Researcher: The target is small ribosomal subunit protein bS20 from Synechococcus: MANIKSAQKRIAVAERNRLRNRMYNAGVRTLVKKCLGACTAHGAHPDEAGRELVTTSVRAAFSRIDKAVKRGVLHRNAAAHQKSRLSRVVKQALEPAPPAPSAHG

The starting binder is a nanobody, numbered sequentially rather than by an antibody scheme: QVQLQESGGGLVQPGGSLRLSCAASGFLDDYLALYWVRQAPGEGREWVSVIIQFFGLTYYADSVKGRFTIARDNVKNTLYLLMDSLKSDDTAVYYCAASRRLKPRPEAIDHWGQGTQVTVSS

Predicted complex (target, then binder):
């Protein structure tokens, strides 16, 4: 009898934790999606508003990733990997134009 | 070196549906972005859709949003474009493309397919 009630509590805690983790992961994914959408739009038609949106969006995504690590939803190594990949895409999106060869020199 | 081969184009009625396929030979995983790009008669090339591979996220040009779906089958190494609610304005040659950059402009694309014709005619 005690084992049954204890198992029911553990199932309820596990479900609550699973739903919480899904909400945090969805939040990270939403902000990463917003950031990469801004990168795509800016990459297609660069302008100053697009640059500001990319910059603001990446900061928001990093903040959410950091919060996910603090909550134990995301391992710090996975967070660093995600941030590194996102930073590389953002850097490419903010480059002003395809580089011309620097004249062989 | 990757090579891209599109198929699935054809003639379709307005409101119809069509699925384009792009078979890839070689390693696609090194490319940040996989695109569908189209070129209507007398027009420049216009990006349609993108998968950003490392994130598994997809984006669409406003002209096709809600009607087109891009997908990749990693086992078959094939990129798809599912086109629904087709309009005459969707008539174009459709190209599969791969790039190491997320810049959906033709000059920034590393590899192009040969193209497949889609004609939407009443």
């Amino acid at each position: 009898m005690a084992n049954i009630k204890s198992a029911q509590k553990r199932i309820a805690v596990a479900e609550r934790n699973r739903l919480r983790n899904r909400m945090y992961n969805a939040g990270v994914r939403t902000l990463v999606k917003k950031c990469l959408g801004a990168c795509t739009a800016h990459g297609a038609h660069p302008d100053e508003a697009g640059r500001e949106l990319v910059t603001t969006s990446v900061r928001a995504a990093f903040s959410r990733i950091d919060k996910a690590v603090k909550r134990g939803v995301l391992h710090r190594n996975a967070a660093a990997h995600q941030k590194s990949r996102l930073s590389r895409v953002v850097k490419q999106a903010l480059e002003p134009a395809p580089p011309a060869p620097s004249a062989h020199g | 070196q990757v090579q891209l081969q599109e198929s699935g184009g054809g003639l379709v009625q307005p409101g119809g549906s069509l699925r384009l396929s792009c078979a890839a030979s070689g390693f696609l995983d090194d490319y940040l972005a996989l695109y569908w790009v189209r070129q209507a008669p007398g027009e420049g090339r216009e990006w349609v859709s993108v998968i950003i591979q490392f994130f598994g996220l997809t984006y669409y040009a406003d002209s096709v949003k809600g009607r087109f779906t891009i997908a990749r089958d990693n086992v078959k190494n094939t990129l798809y474009l599912l086109m629904d609610s087709l309009k005459s304005d969707d008539t174009a040659v459709y190209y599969c493309a791969a790039s190491r950059r997320l810049k959906p402009r033709p000059e920034a694309i590393d590899h192009w397919g040969q193209g497949t014709q889609v004609t939407v005619s009443s």

Where does it sit?

Modeller: Mostly across two helical stretches of the target, Arg29 to Ala44 and Arg85 to Ala93. The binder's CDR2 covers target Leu36 and its neighbours, while CDR3 reaches target Gly43 and Gln92. CDR1 Leu32 meets target Val89, and framework Trp47 meets target Thr40. All structures and binding effects here are predicted, not measured.

Researcher: What does Phe54→Tyr do? The phenylalanine lies against target Arg85 and makes a backbone hydrogen bond to it.

Modeller: Computed binding goes down sharply. No reliable pose emerges, so contacts cannot explain the cost of the added hydroxyl.

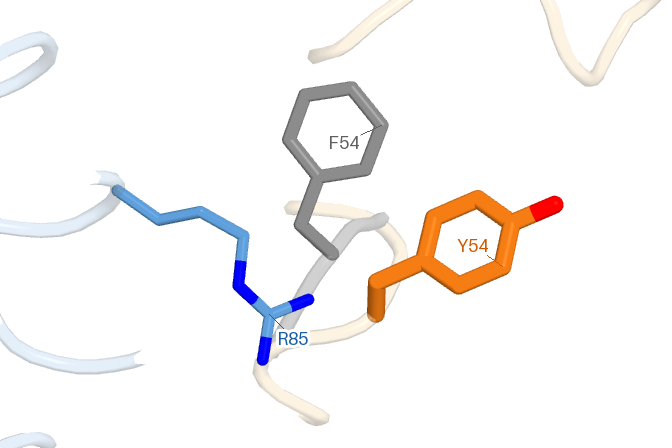
Phe54→Tyr is overlaid on the parent's pose by target Arg85, with the old side chain gray, the new orange and target residues blue. The close-ups each come from a single predicted structure, whose polar contacts are dashed; only those that persist from model to model count as bonds in the text.

Researcher: And Phe55→Gly, Arg101→His and Arg105→Gln? Phe55 contacts target Val32, Leu36, Arg85 and Leu86, while both arginines only graze the target.

Modeller: This design is expected to hurt greatly, and its placement is uncertain. Losing a ring that bridges both helices is a plausible cause, though the substitutions are not separated.

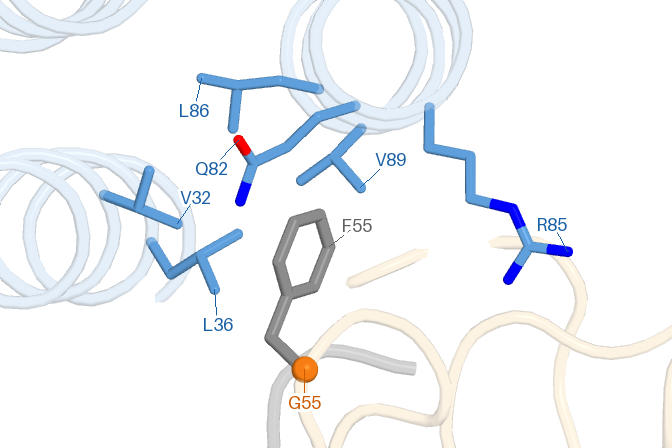
Phe55→Gly is shown among target Val32, Leu36, Arg85 and Leu86.

Researcher: Leu57 rests on target Lys33. What about Leu57→Phe?

Modeller: Computed binding goes up, making this the parent, the design that subsequent substitutions build on. The ring keeps target Lys33 and adds Arg29, Val32 and Leu36, probably burying more nonpolar helix surface.

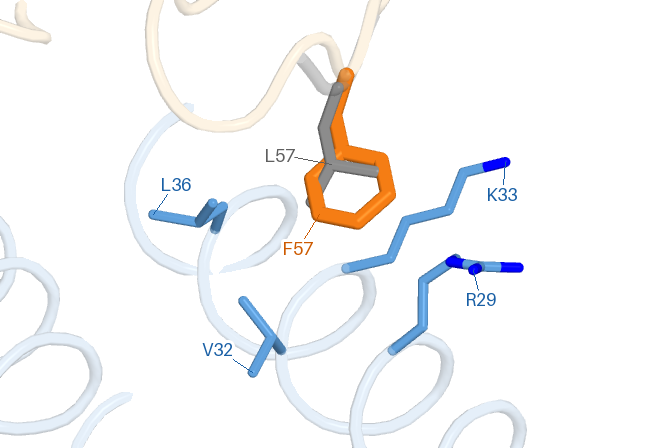
Leu57→Phe faces target Arg29, Val32, Lys33 and Leu36.

Researcher: Take Phe54→Gly, Arg100→Tyr, Lys103→Gly and Arg105→Ile. Phe54 contacts target Arg85, and Arg100 skims target Gln92. Lys103 hydrogen-bonds to the target backbone at Gln92 and Glu95, as Arg105 does at Gly43 while touching Ala44.

Modeller: Together they are expected to help, and all are carried forward. Gly54 makes a backbone hydrogen bond to target Arg85, Phe55 gains target Val89, and Arg101 settles against target Gln92. Binder positions 103 to 105 lose most of their contacts. Better seating elsewhere may compensate, but no single substitution can be credited.

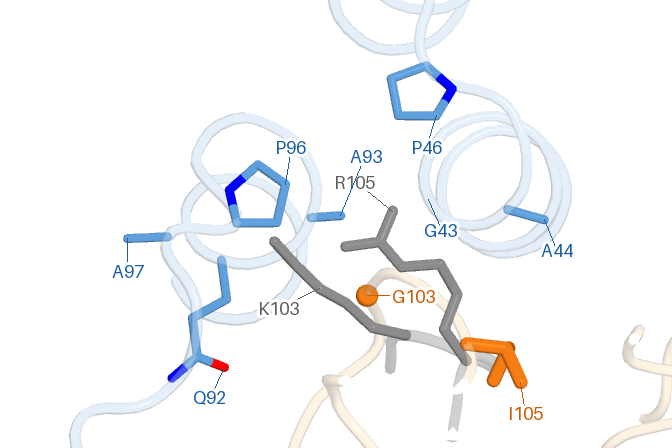
Lys103→Gly and Arg105→Ile appear near target Gly43, Ala44 and Gln92.

Researcher: How about Gly54→Ser, Leu102→Ile, Gly103→Phe and Ile105→Arg? Gly54 bonds to target Arg85, Leu102 meets target Cys39, Gly103 brushes target Gly43, and Ile105 has no stable partner.

Modeller: Computed binding goes down. Ile102 gains target Val89 and Phe103 leans on target Gly43, but Phe55 loses target Val89. The added bulk may unsettle CDR2 packing.

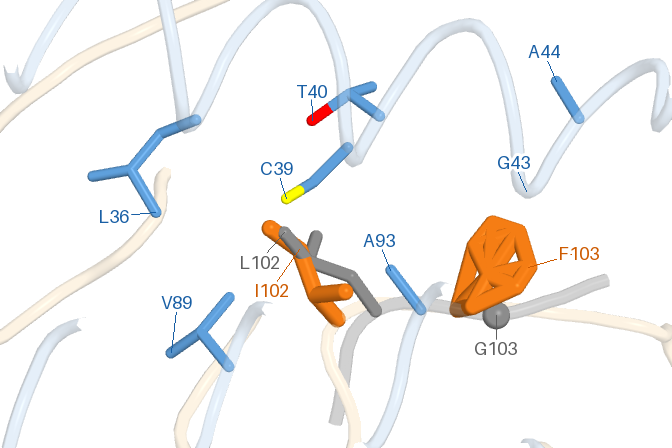
Leu102→Ile and Gly103→Phe appear with target Cys39, Gly43 and Val89.

Researcher: Suppose Gly54→Ser and Gly103→Phe come with Phe57→Met and Thr58→Pro instead? Phe57 spans target Arg29 to Leu36, while Thr58 makes no lasting contact.

Modeller: That is expected to hurt badly. Met57 misses target Arg29 and Val32, and Tyr59 loses packing against target Lys33, although Phe103 gains contacts. Removing the ring could be responsible, as could proline straining the backbone.

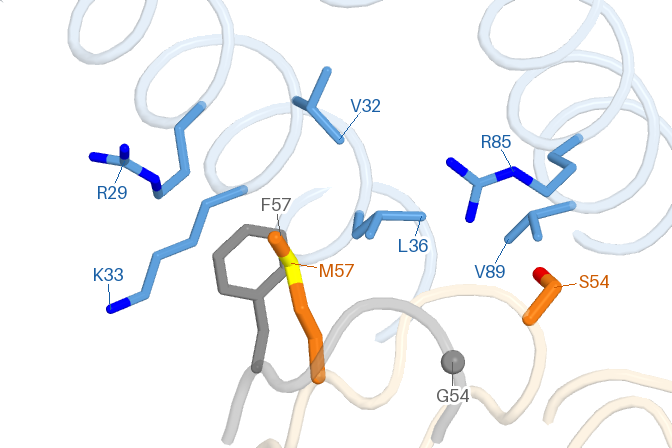
Phe57→Met and Gly54→Ser are drawn with target Arg29, Val32, Lys33, Leu36 and Arg85.

Researcher: What of Tyr59→Glu, Arg101→Tyr and Glu107→Tyr? Tyr59 lies over target Leu36 and hydrogen-bonds to the backbone of target Lys33 and Gly37. Arg101 bonds to target Gln92, and Glu107 has no steady partner.

Modeller: Computed binding goes down steeply. Tyr101 reaches target Pro96 and Ala97, but the pose shifts and Glu59 touches only target Thr40. The lost tyrosine hydrogen bonds probably contribute.

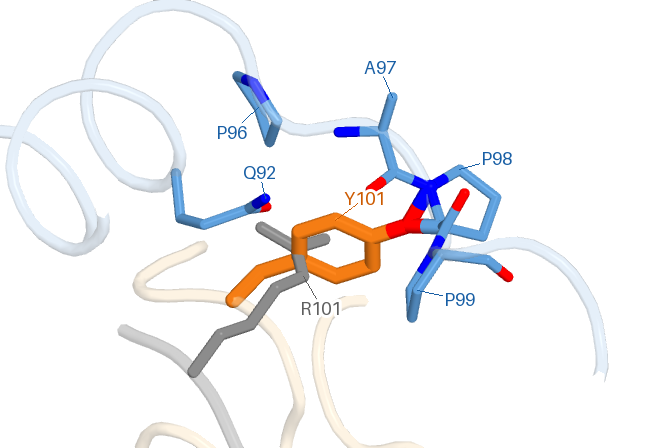
Arg101→Tyr is shown beside target Gln92, Pro96 and Ala97.

Researcher: Tyr100 only skims target Gln92. Does Tyr100→Lys matter?

Modeller: Computed binding is about level, so the parent stays. Lysine is just as peripheral, suggesting that this side chain contributes little.

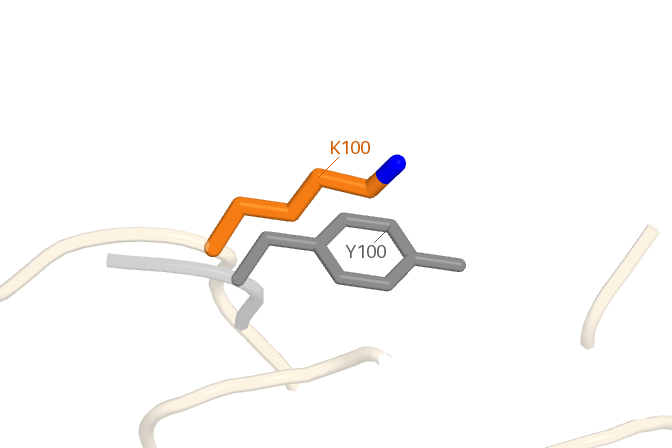
Tyr100→Lys is shown with no target residue close enough to draw.

Researcher: And Gly103→Lys alone, where glycine brushes target Gly43?

Modeller: It is expected to make little difference, and is not kept. Lysine hydrogen-bonds to the backbone of target Gln92 and Glu95, but the cost of ordering and desolvating it may cancel that gain.

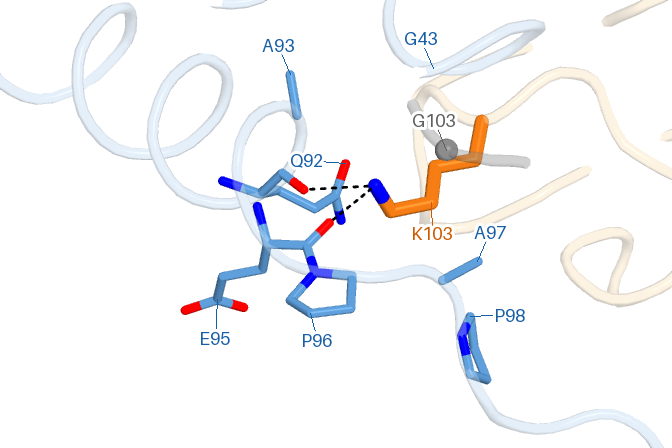
Gly103→Lys appears with target Gly43, Gln92, Glu95 and Ala97.

Researcher: Pro104 also lightly touches target Gly43. What does Pro104→Ile do?

Modeller: It is expected to hurt. The contact is unchanged and offers no explanation, though proline may help shape the loop.

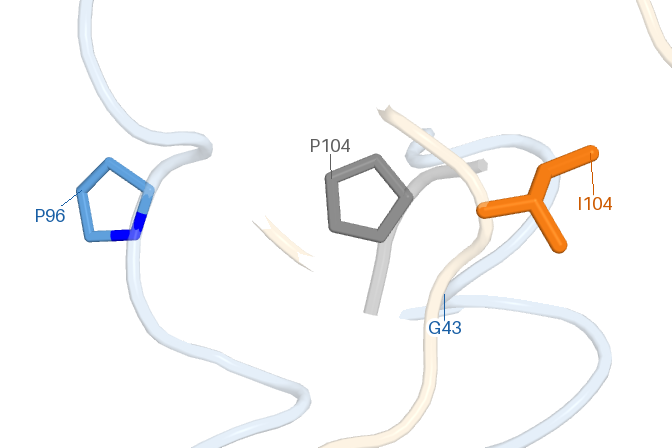
Pro104→Ile is drawn near target Gly43 and Pro96.

Researcher: Consider Ile52→Val, Gly103→Lys and Ile105→Arg. Ile52 grazes target Leu36 and Thr40, Gly103 grazes target Gly43, and Ile105 lacks a stable contact.

Modeller: Computed binding goes up, and this becomes the parent. Lys103 bonds to the backbone of target Gln92 and Glu95, while Pro104 and Arg105 settle on target Gly43 and Ala44. Val52 remains marginal. Since lysine alone is neutral, the gain presumably needs one or both accompanying substitutions.

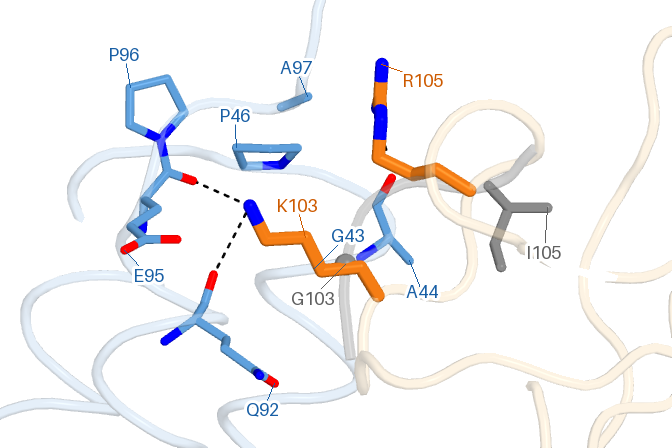
Gly103→Lys and Ile105→Arg appear with target Gly43, Ala44, Gln92 and Glu95.

Researcher: Phe55 now contacts target Val32, Leu36, Arg85 and Val89. How does Phe55→Leu fare?

Modeller: Computed binding goes down. Leucine makes a backbone hydrogen bond to target Arg29 but loses that packing, and Gly54 loses its bond to target Arg85. Leucine seems too small to bridge the helices.

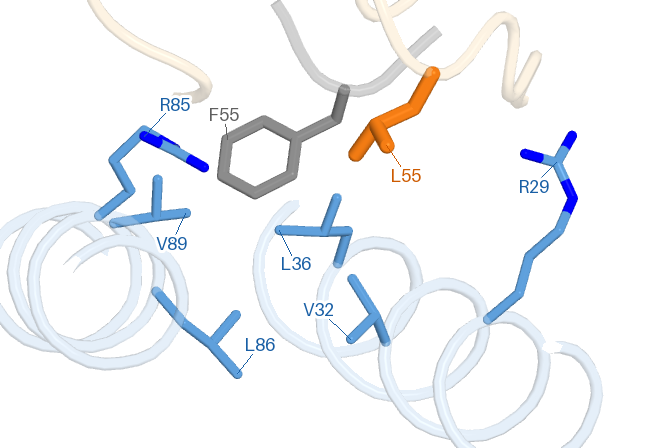
Phe55→Leu is shown among target Arg29, Val32, Leu36, Arg85 and Val89.

Researcher: What about Gly54→Ser, Lys103→Phe and Glu107→Ser? Gly54 bonds to target Arg85 and Lys103 to target Gln92 and Glu95, while Glu107 has no regular partner.

Modeller: They are expected to hurt severely. Ser54 keeps its bond, but Phe103 moves to target Thr40, Gly43 and Ala44. The pose shifts, and Tyr59 loses its bond to target Gly37. The new ring may pull the binder out of register.

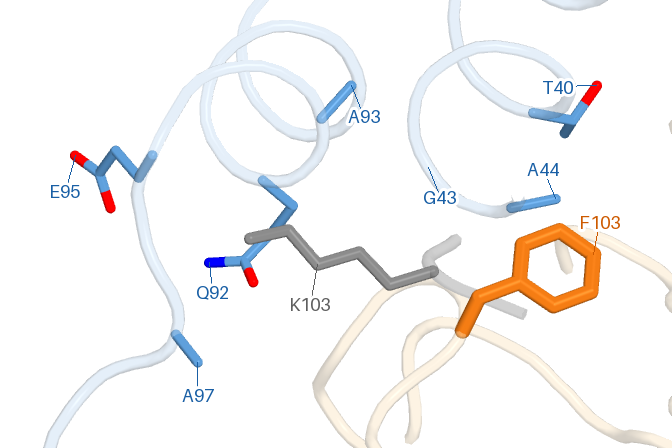
Lys103→Phe is drawn with target Thr40, Gly43, Ala44, Gln92 and Glu95.

Researcher: And Tyr59→Ile alone, at the contact with target Lys33, Leu36 and Gly37?

Modeller: Computed binding goes far down. Isoleucine holds no stable contact, and the binder shifts. Tyrosine probably anchors it by combining ring packing with hydrogen bonding, which isoleucine cannot do.

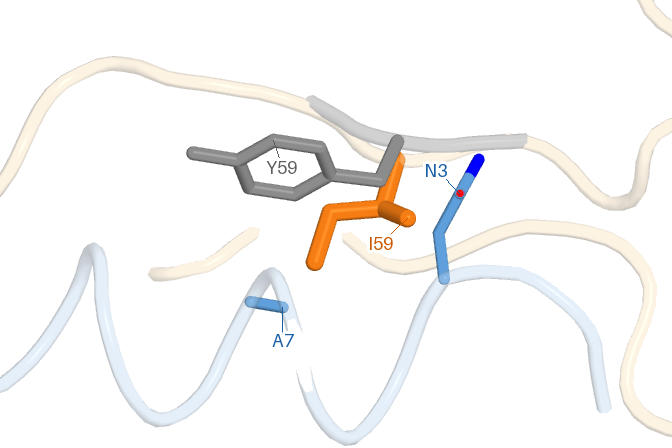
Tyr59→Ile is shown with target Asn3 and Ala7, the parent overlaid on the variant's pose.

Researcher: Take Leu32→Tyr, Phe55→Gln, Lys103→Asp and Arg105→Thr. Leu32 touches target Val89, Phe55 bridges the helices, Lys103 bonds to target Gln92 and Glu95, and Arg105 covers target Gly43 and Ala44.

Modeller: This set is expected to hurt heavily, and gives no dependable pose. Glutamine may suit the nonpolar patch poorly, and aspartate cannot donate lysine's hydrogen bonds, but neither effect is isolated.

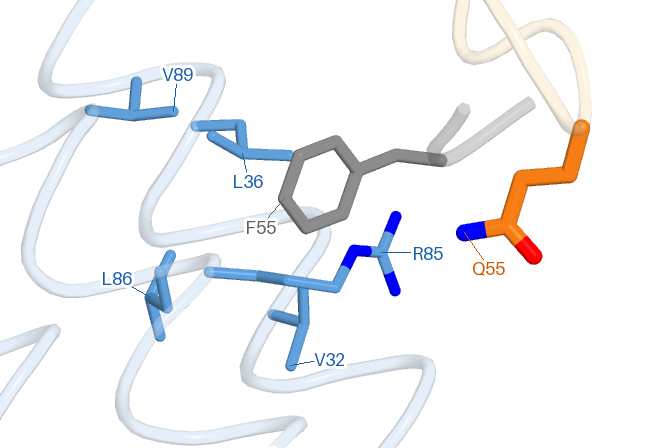
Phe55→Gln is overlaid on the parent's pose by target Val32, Leu36, Arg85 and Val89.

Researcher: What happens with Phe57→Glu, Leu102→Asn and Arg105→His? Phe57 lines target Arg29 to Leu36, Leu102 meets target Thr40 and Val89, and Arg105 meets target Gly43 and Ala44.

Modeller: Computed binding goes down a long way, with no trustworthy placement. Putting polar groups at two hydrophobic contacts is a possible cause.

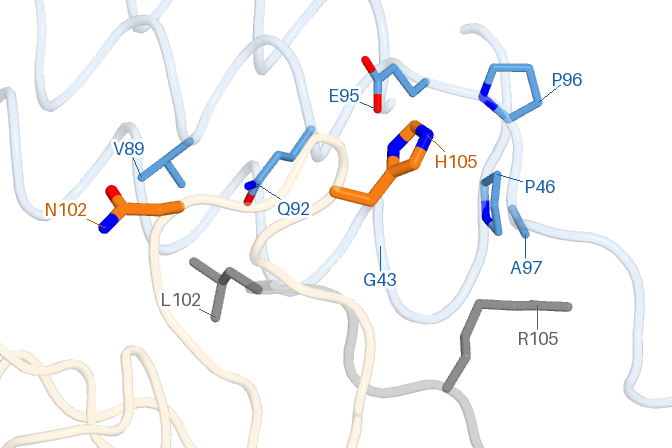
Arg105→His and Leu102→Asn are overlaid on the parent's pose near target Gly43, Pro46 and Val89.

Researcher: And Leu102→Tyr, Lys103→Gln and Arg105→Tyr, changing those same CDR3 contacts around target Val89, Gln92 and Gly43?

Modeller: The combination is expected to hurt greatly. Tyr102 keeps target Val89 and adds a backbone hydrogen bond to target Gln92, but Gln103 and Tyr105 find no steady partners. The pose shifts and Phe55 leaves target Leu36, perhaps because the larger Tyr102 crowds the interface.

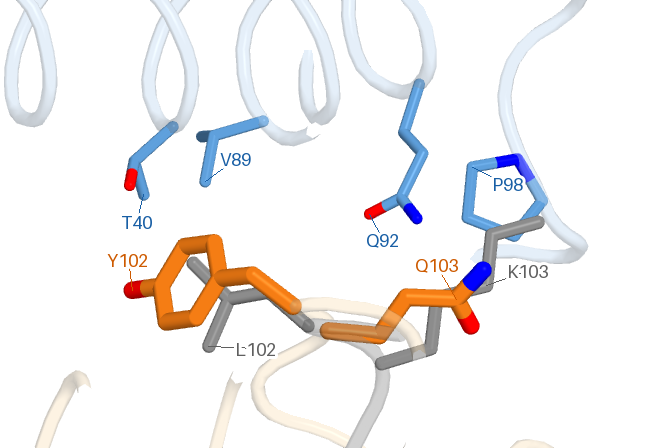
Leu102→Tyr and Lys103→Gln appear with target Thr40, Val89 and Gln92, the parent overlaid on the variant's pose.

Researcher: Which design ranks highest overall?

Modeller: The one differing from the start by Ile52→Val, Phe54→Gly, Leu57→Phe and Arg100→Tyr. Its computed binding is far better than the start's, and its interface is confidently predicted: QVQLQESGGGLVQPGGSLRLSCAASGFLDDYLALYWVRQAPGEGREWVSVIVQGFGFTYYADSVKGRFTIARDNVKNTLYLLMDSLKSDDTAVYYCAASYRLKPRPEAIDHWGQGTQVTVSS

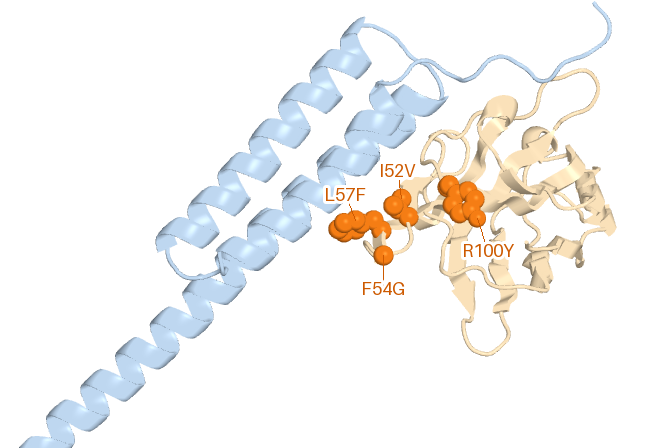
The final complex shows the target in pale blue and the binder in pale orange, with side chains that differ from the start as orange spheres.

Researcher: What does this target want from a binder?

Modeller: The predictions favor three aromatic residues in CDR2, each supported by a single substitution: Phe55 bridging the helices, Phe57 along target Arg29 to Leu36, and Tyr59 bonding to the helix backbone. In CDR3 they favor Pro104. With less certainty, since the evidence comes from combinations, they also favor Gly54, hydrophobic Leu102, and Lys103 together with Arg105. Binder position 100 accepts tyrosine or lysine.

They argue against smaller or charged replacements for the three rings, and against tyrosine at binder position 54. Every design pairing Ser54 with Phe103 also ranks lower, so extra CDR3 contacts appear not to be worth disturbing the aromatic packing of CDR2.